An antibody Fv against an alphaproteobacterial nucleotidyl transferase domain

An arginine sits in the middle of this site, on a helix that also exposes leucine and isoleucine, with acidic residues close by. The target is a polymerase nucleotidyl transferase domain-containing protein from Alphaproteobacteria, and the binder is an antibody Fv. All structures and binding outcomes here come from prediction, and none is measured at the bench.

Target sequence: MAETATSDLLEKVLDTLRRSQSDLRREGIVHAAVFGSVARRQERPDSDIDLLVDVDQQASTIDLLDIIRLERLLSRELGRPVELTVRDRLKPAFRAGVEREAVRAY

Starting Fv: VH: QVQLVQSGAEVKKPGASVKVSCKASGYTFTSSRIHWVRQAPGQGLEWMGTINPDLGIINYAQKFQGRVSMTRDTSTSTVYMELSSLRYEDTAVYYCARSSVFYDYRTRTYSFIDLDYWGQGTLVTVSS VL: QSVLTQPASVSGSPGQSITISCTGTSSDVGISRFVSWYQQHPGKAPKLMIYEDSNRPSGVSSRFSGSKSGNTASLTISGLQAEDEADYYCFSWGLNGKNVFGGGTKLTVL

Computed backbone of the complex, before any changes:
Amino acid sequence: MAETATSDLLEKVLDTLRRSQSDLRREGIVHAAVFGSVARRQERPDSDIDLLVDVDQQASTIDLLDIIRLERLLSRELGRPVELTVRDRLKPAFRAGVEREAVRAY
Amino acid sequence: QVQLVQSGAEVKKPGASVKVSCKASGYTFTSSRIHWVRQAPGQGLEWMGTINPDLGIINYAQKFQGRVSMTRDTSTSTVYMELSSLRYEDTAVYYCARSSVFYDYRTRTYSFIDLDYWGQGTLVTVSS
Amino acid sequence: QSVLTQPASVSGSPGQSITISCTGTSSDVGISRFVSWYQQHPGKAPKLMIYEDSNRPSGVSSRFSGSKSGNTASLTISGLQAEDEADYYCFSWGLNGKNVFGGGTKLTVL
Repeated sequence: MAETATSDLLEKVLDTLRRSQSDLRREGIVHAAVFGSVARRQERPDSDIDLLVDVDQQASTIDLLDIIRLERLLSRELGRPVELTVRDRLKPAFRAGVEREAVRAY
Repeated sequence: QVQLVQSGAEVKKPGASVKVSCKASGYTFTSSRIHWVRQAPGQGLEWMGTINPDLGIINYAQKFQGRVSMTRDTSTSTVYMELSSLRYEDTAVYYCARSSVFYDYRTRTYSFIDLDYWGQGTLVTVSS
Repeated sequence: QSVLTQPASVSGSPGQSITISCTGTSSDVGISRFVSWYQQHPGKAPKLMIYEDSNRPSGVSSRFSGSKSGNTASLTISGLQAEDEADYYCFSWGLNGKNVFGGGTKLTVL
């Protein structure tokens, strides 16, 4: 059965993250959620996928290069640019809005 | 033009420490990680750890935790690996190697090139 | 620490194609990891042949190709030549600093 792109990008993203949960958690990504236009189901064909993640404070230090690398890996898997936002690095003024709209994968 | 030049061979006794240097040139030192990889005679490659020279962020392989120390000196574009409490099985060639990221304007994404340039290797011999 | 499994040796004749496998768990080879391949001639430092699973750096012959499917990465060398005789290592690199080389494969060109 051929897999085709659907208007339900949110569910495709959530499914991919859930299927990859064990691997992502071993890399230090302990929680993941979708926010932004995809979470609102208002994405345009050229919209990025915005992900909100929590990082394991006890595992290893994850720096900007690590985040960019993970964006690269996920973008390839999902076929669209992915932007990762680490929850603890959001300014408080923006965090509440992002959390309200976020749809958890895990 | 990218070069990683390592310090010379060393002979050490069991229980001693060794500090190997790796001087980088031909690129922006703080834009790339440096990894340390060793190879015992007749054996395969073994990853020891990595340092991000911009912030000094380090990840060590579990096997070496507690015996290895990695540092850098940004003023000389040099990283150092120090291995303590040396044992006979630490006899190996020790390599430094670069990993980098670049923006590919054609794809509008970053690409990662793992261990793209290697130092010449430093033989450390542990013998009594 | 996980170990990537490679065959200890492979052989082929000049002009043939061969494939070297590199197998691990999903956490070693899966979505969260890139795999790269290195060629090492005796007495020399390793040379990068493939990065990000399938990309060739500038200056590496198009006879070398990489792929990844499931928990297995593969290096394929077509049109074997005598100078291809070397050791080949896969390497898995991820976010948490738990990086690992495969055990290595000696390629003999007969």

Numbering runs sequentially along each chain. Antibody residues are marked heavy or light, and unmarked ones are the target's. That central arginine is R69. Each round makes swaps in the incumbent, the best design so far, and is judged against it.

Round 1. Heavy F112Q replaces a CDR-H3 ring lying against L65, I68 and R69, while light S26F/D53A removes a hydrogen bond to D23 and a salt bridge to R76. The modelled interface is far less stable. The variant has no reliable placement on the target. Giving up three kinds of contact together is probably too much, though no single swap can be blamed.

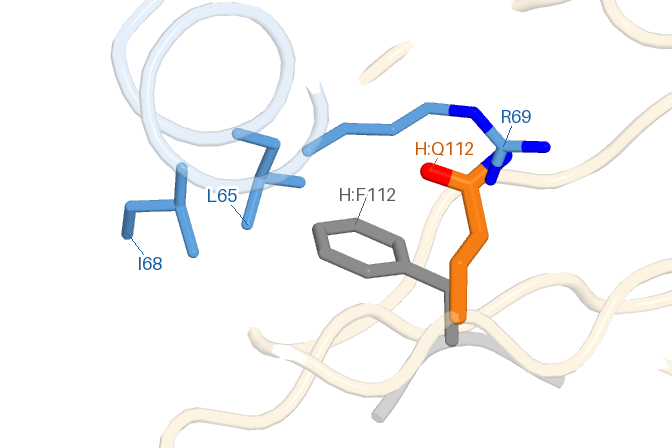
Heavy F112Q beside L65, I68 and R69, overlaid on the earlier pose, with the old side chain gray, the new one orange and target residues blue. Each close-up shows one of several predicted models, with close polar atoms joined by dashes; the text counts only contacts that most of the models share.

Round 2. Light N96V changes a CDR-L3 asparagine that hydrogen-bonds to the R26 backbone and to E27, against which it also rests. The variant is predicted to be neither stronger nor weaker, so the incumbent stays. Valine keeps the backbone bond to E27, which suggests the amide is dispensable.

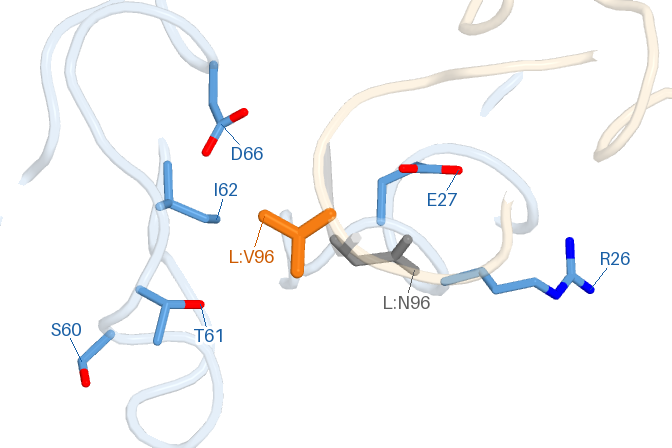
Light N96V with R26, E27, T61 and D66.

Round 3. Heavy N59S shortens a CDR-H2 residue grazing T61, and light S26T adds a methyl to the CDR-L1 serine bonded to D23. The variant is expected to bind about as well and is not kept. Heavy S59 still grazes T61, light T26 loses its contact, and heavy R108 reaches P81. The serine's bond seems to count for little.

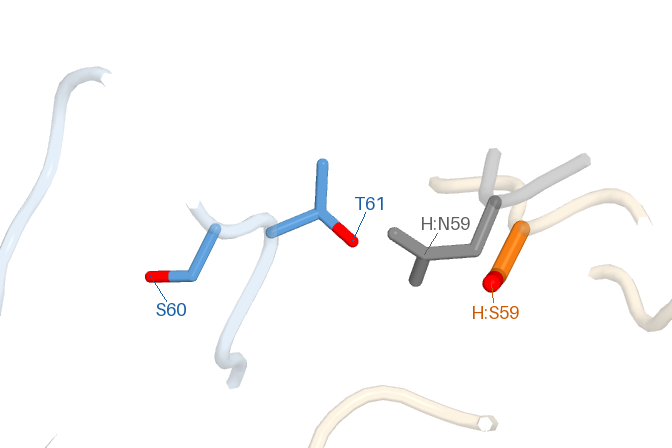
Heavy N59S near S60 and T61.

Round 4. Heavy N52I replaces the CDR-H2 amide that hydrogen-bonds to D63. Carrying it, the Fv is predicted to attach less firmly, and the swap is dropped. The resulting pose is uncertain. Isoleucine has similar bulk but cannot donate a side-chain hydrogen bond, so it probably leaves the carboxylate short of a partner.

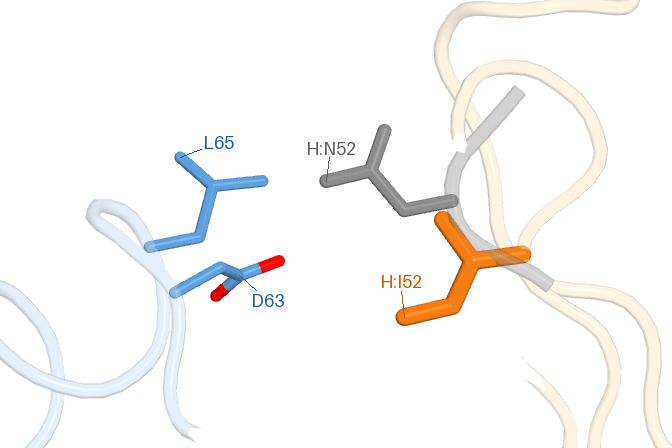
Heavy N52I beside D63 and L65.

Round 5. Light W93F shrinks the CDR-L3 ring resting on R69. This pushes predicted binding upward, and the variant becomes the incumbent. Phenylalanine rests on the same arginine. The smaller ring may fit more comfortably, but the contacts alone don't explain the gain.

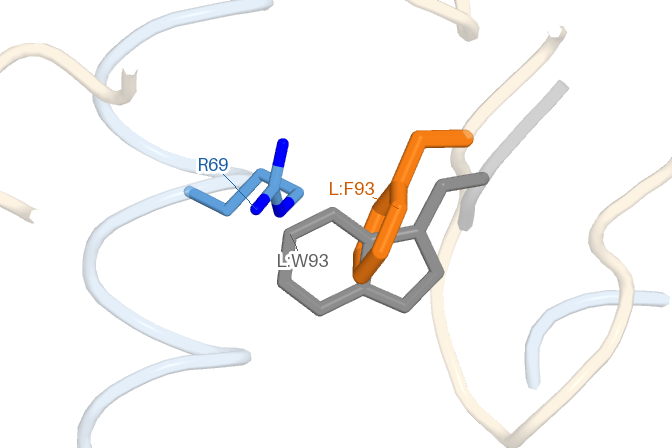
Light W93F against R69.

Round 6. Heavy V101I lengthens a CDR-H3 residue that just brushes L65, and light D28F replaces a CDR-L1 aspartate with no lasting contact. The computed effect on affinity is beneficial, and both swaps carry forward. Heavy I101 brushes I68 as well, while light F28 stays off the target. Backbone hydrogen bonds appear from light S27 to D23 and light N96 to E27. Better hydrophobic reach or a resettled CDR-L1 could be responsible.

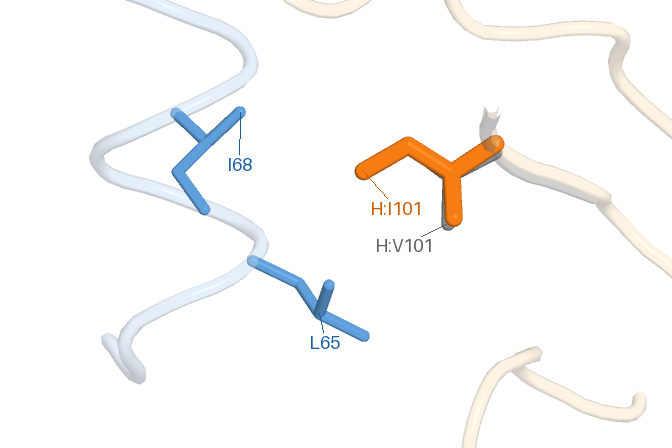
Heavy V101I near L65 and I68.

Round 7. Heavy D114E extends the CDR-H3 acid paired with R69, and light N96E puts a charge where asparagine meets R26 and E27. The interface is predicted to be much less stable, and both are discarded. Heavy E114 loses the salt bridge, and light E96 only skims E27 and D66. The bridge may need aspartate's shorter reach, and an acid between two acids is probably unwelcome, but the effects can't be separated.

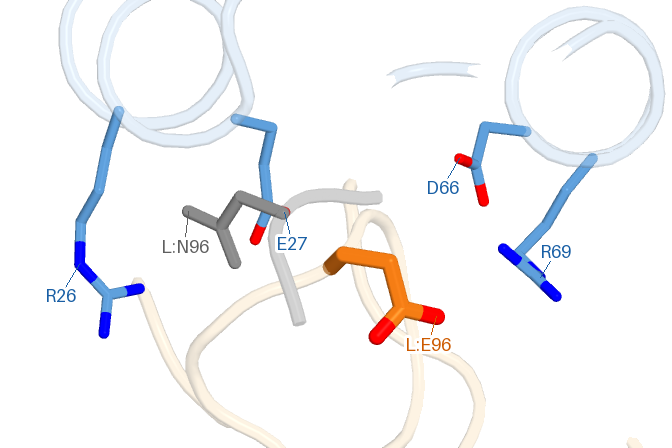
Light N96E among R26, E27, D66 and R69.

Round 8. Heavy I57W enlarges the CDR-H2 residue lying on T61 and D63. Built from the incumbent, this is the weaker binder in the model and is set aside. Tryptophan adds contact with I62, but CDR-H3 rearranges: heavy I101 presses closer to the helix, while heavy D104, T107 and R108 lose polar links to R72 and D48. The ring may be too bulky here, though the contacts give no clear cause.

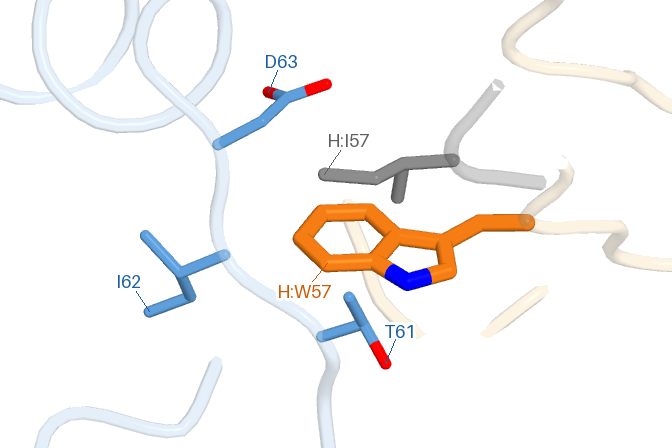
Heavy I57W over T61, I62 and D63.

Round 9. Heavy S99E and light G30R put charges at two positions without steady contacts, and light S32E replaces a serine hydrogen-bonded to E27. The variant is predicted to bind worse and is not kept. Heavy E99 pairs with R69 and light R30 leans on D23, but light E32 lands near E77, and light S26 and S27 lose their bonds to D23. Repulsion from E77 in this pose may contribute.

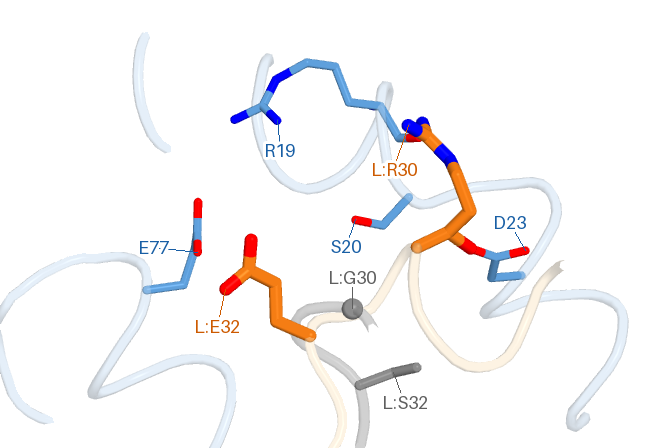
Light G30R/S32E near R19, S20, D23 and E77, with the old binder overlaid on the new pose.

Round 10. Heavy S111F/F112V moves an aromatic ring back one place in CDR-H3, where the serine hydrogen-bonds to R72 and the phenylalanine covers L65, I68 and R69. Light G30R again replaces the uninvolved glycine. With these, the Fv is expected to attach more firmly, and all three enter the incumbent. Heavy F111 lies on R72, heavy V112 keeps L65 and I68, and light R30 forms a salt bridge with D23. Heavy I101 now settles on L64, L65 and I68, perhaps using room the old ring vacates. The polar links lost in round 8 go here too, so they seem expendable. Credit belongs to the set.

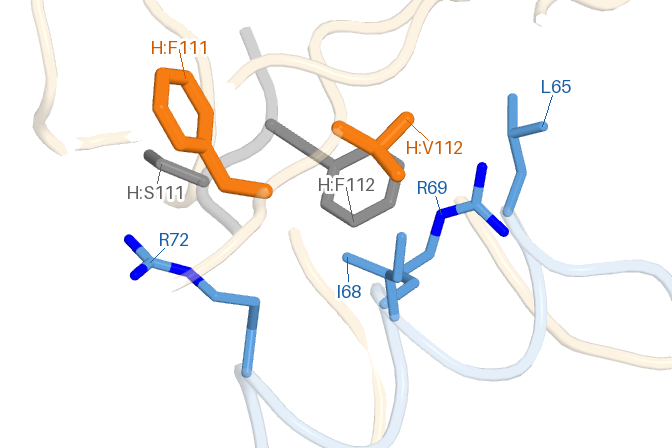
Heavy S111F/F112V along L65, I68, R69 and R72.

Round 11. Heavy I57N/V112I makes the residue on T61 polar and enlarges the one on L65 and I68. Predicted binding moves downward, so the incumbent stands. Heavy N57 still touches T61, and heavy I112 reaches R69 too. Reduced hydrophobic contact at the first position or crowding at the second could be the cost.

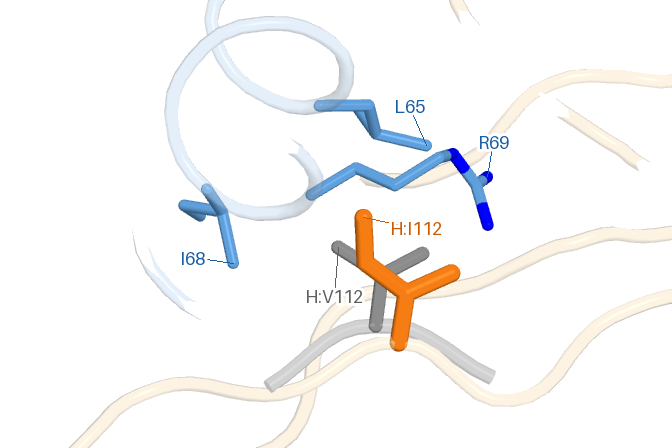
Heavy V112I against L65, I68 and R69.

Round 12. Light I31L reshapes a CDR-L1 side chain touching S20, D23 and E77. No real effect on affinity is expected, and isoleucine stays. Leucine retains only E77, so the exact fit at this edge appears to matter little.

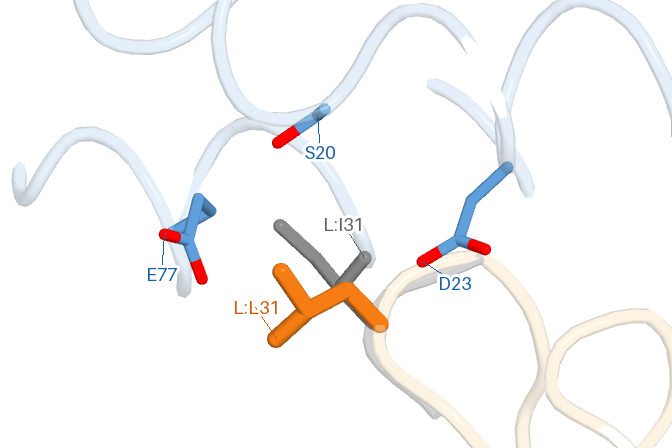
Light I31L with S20, D23 and E77.

Round 13. Light I31L/S32E repeats that swap and also replaces the serine resting on E27. The modelled interface is about as stable as before, and neither swap is kept. Light L31 meets L74 and bonds to D23 through its backbone, while light E32 makes a backbone bond to R76. The loop can apparently accommodate this glutamate when it avoids E77.

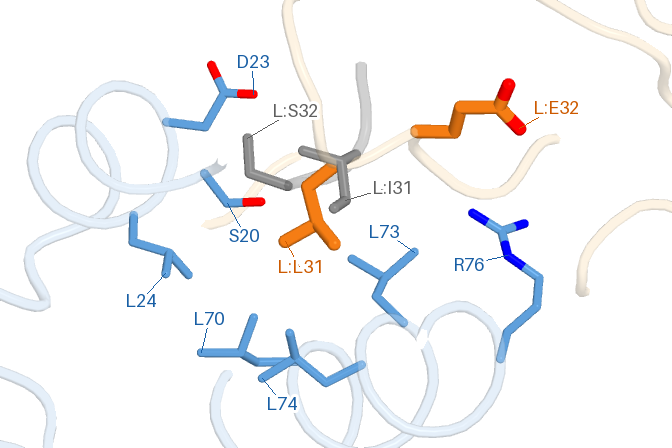
Light I31L/S32E near D23, L73, L74 and R76.

Round 14. Heavy S32N/R33F/I101Y changes a noncontacting CDR-H1 serine, the arginine that bridges D63 and D66 and touches L65, and the isoleucine on L64, L65 and I68. This is predicted to be a far weaker binder, and it is dropped. The pose changes, and none of the new residues holds a contact. Losing the double salt bridge is a likely cause, though tyrosine may also overfill the hydrophobic patch.

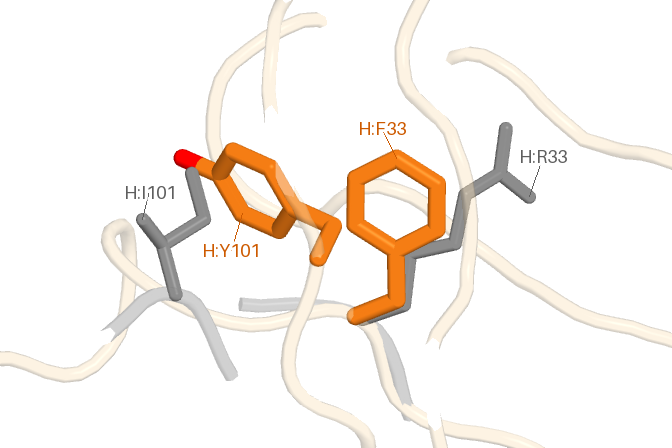
Heavy R33F/I101Y, with the old binder overlaid on the new pose and no target residue near enough to draw.

Round 15. Heavy S99E, alone this time, replaces a CDR-H3 serine just grazing L65. The variant binds about equally well in the prediction, so serine remains. Glutamate lies against L65 and forms a salt bridge with R69. That arginine already has heavy D114, and a second acid may only repay the cost of shedding its water.

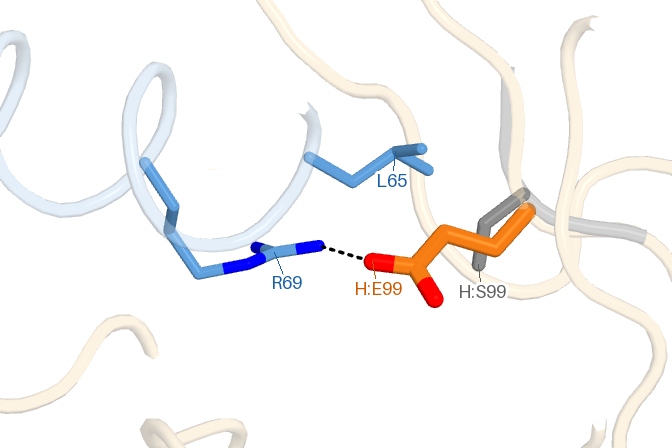
Heavy S99E beside L65 and R69.

Round 16. Heavy I101Y/D114K changes the isoleucine on the hydrophobic patch and reverses the charge facing R69, while light R33Y removes a CDR-L1 salt bridge to E27. The Fv is predicted to attach far less firmly, and the set is discarded. No dependable pose emerges. Two broken bridges and a lysine facing arginine could explain it, with the tyrosine's bulk another suspect.

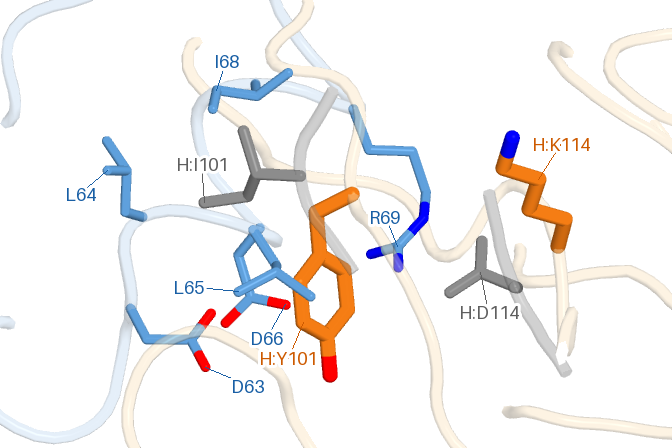
Heavy I101Y/D114K near L64, L65, I68 and R69, overlaid on the earlier pose.

Round 17. Light G94E/K98R changes a CDR-L3 glycine skimming E27 and a lysine with no steady contact. Predicted binding goes essentially nowhere, and the incumbent stays. Light E94 sits near E27, and light R98 finds no partner. The like charges seem tolerated, perhaps because water screens them.

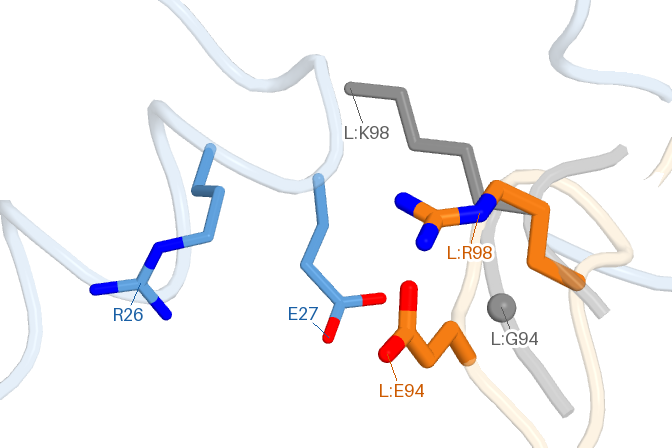
Light G94E/K98R near R26 and E27.

The best design is the round 10 variant, carrying heavy V101I/S111F/F112V and light D28F/G30R/W93F. It is predicted to bind far better than the start, with moderate confidence in the modelled interface.

Final Fv: VH: QVQLVQSGAEVKKPGASVKVSCKASGYTFTSSRIHWVRQAPGQGLEWMGTINPDLGIINYAQKFQGRVSMTRDTSTSTVYMELSSLRYEDTAVYYCARSSIFYDYRTRTYFVIDLDYWGQGTLVTVSS VL: QSVLTQPASVSGSPGQSITISCTGTSSFVRISRFVSWYQQHPGKAPKLMIYEDSNRPSGVSSRFSGSKSGNTASLTISGLQAEDEADYYCFSFGLNGKNVFGGGTKLTVL

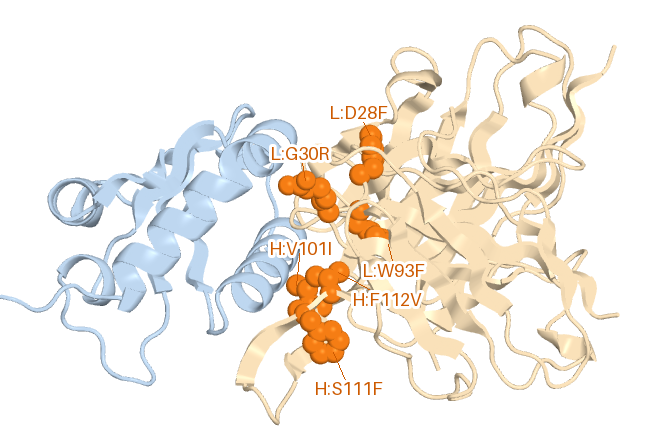
The final complex, with the target pale blue, the Fv pale orange and the changed side chains as orange spheres.

The predictions favor modest aliphatic side chains on the L64, L65 and I68 patch, supplied by heavy I101 and V112, and isoleucine at heavy 57 over T61. They favor phenylalanines against the helix's arginines, at heavy 111 and light 34, with phenylalanine preferred to tryptophan at light 93.

Around that core, they favor matched polar partners. D63 and D66 take heavy R33, with heavy N52 donating a hydrogen bond to D63. D23 and E27 take light R30 and R33. R69 takes the short acid heavy D114, and R72 and R76 take light E52 and D53. Most of these pairings are inferred from contacts or combined swaps.

The clearest things to avoid are isoleucine at heavy 52 and tryptophan at heavy 57. Every large predicted loss involves a broken salt bridge among other changes, so those bridges are best preserved, and tyrosine at heavy 101 and glutamate at light 96 remain suspect. Adding a contact, even a second bridge to R69, does not by itself improve predicted binding.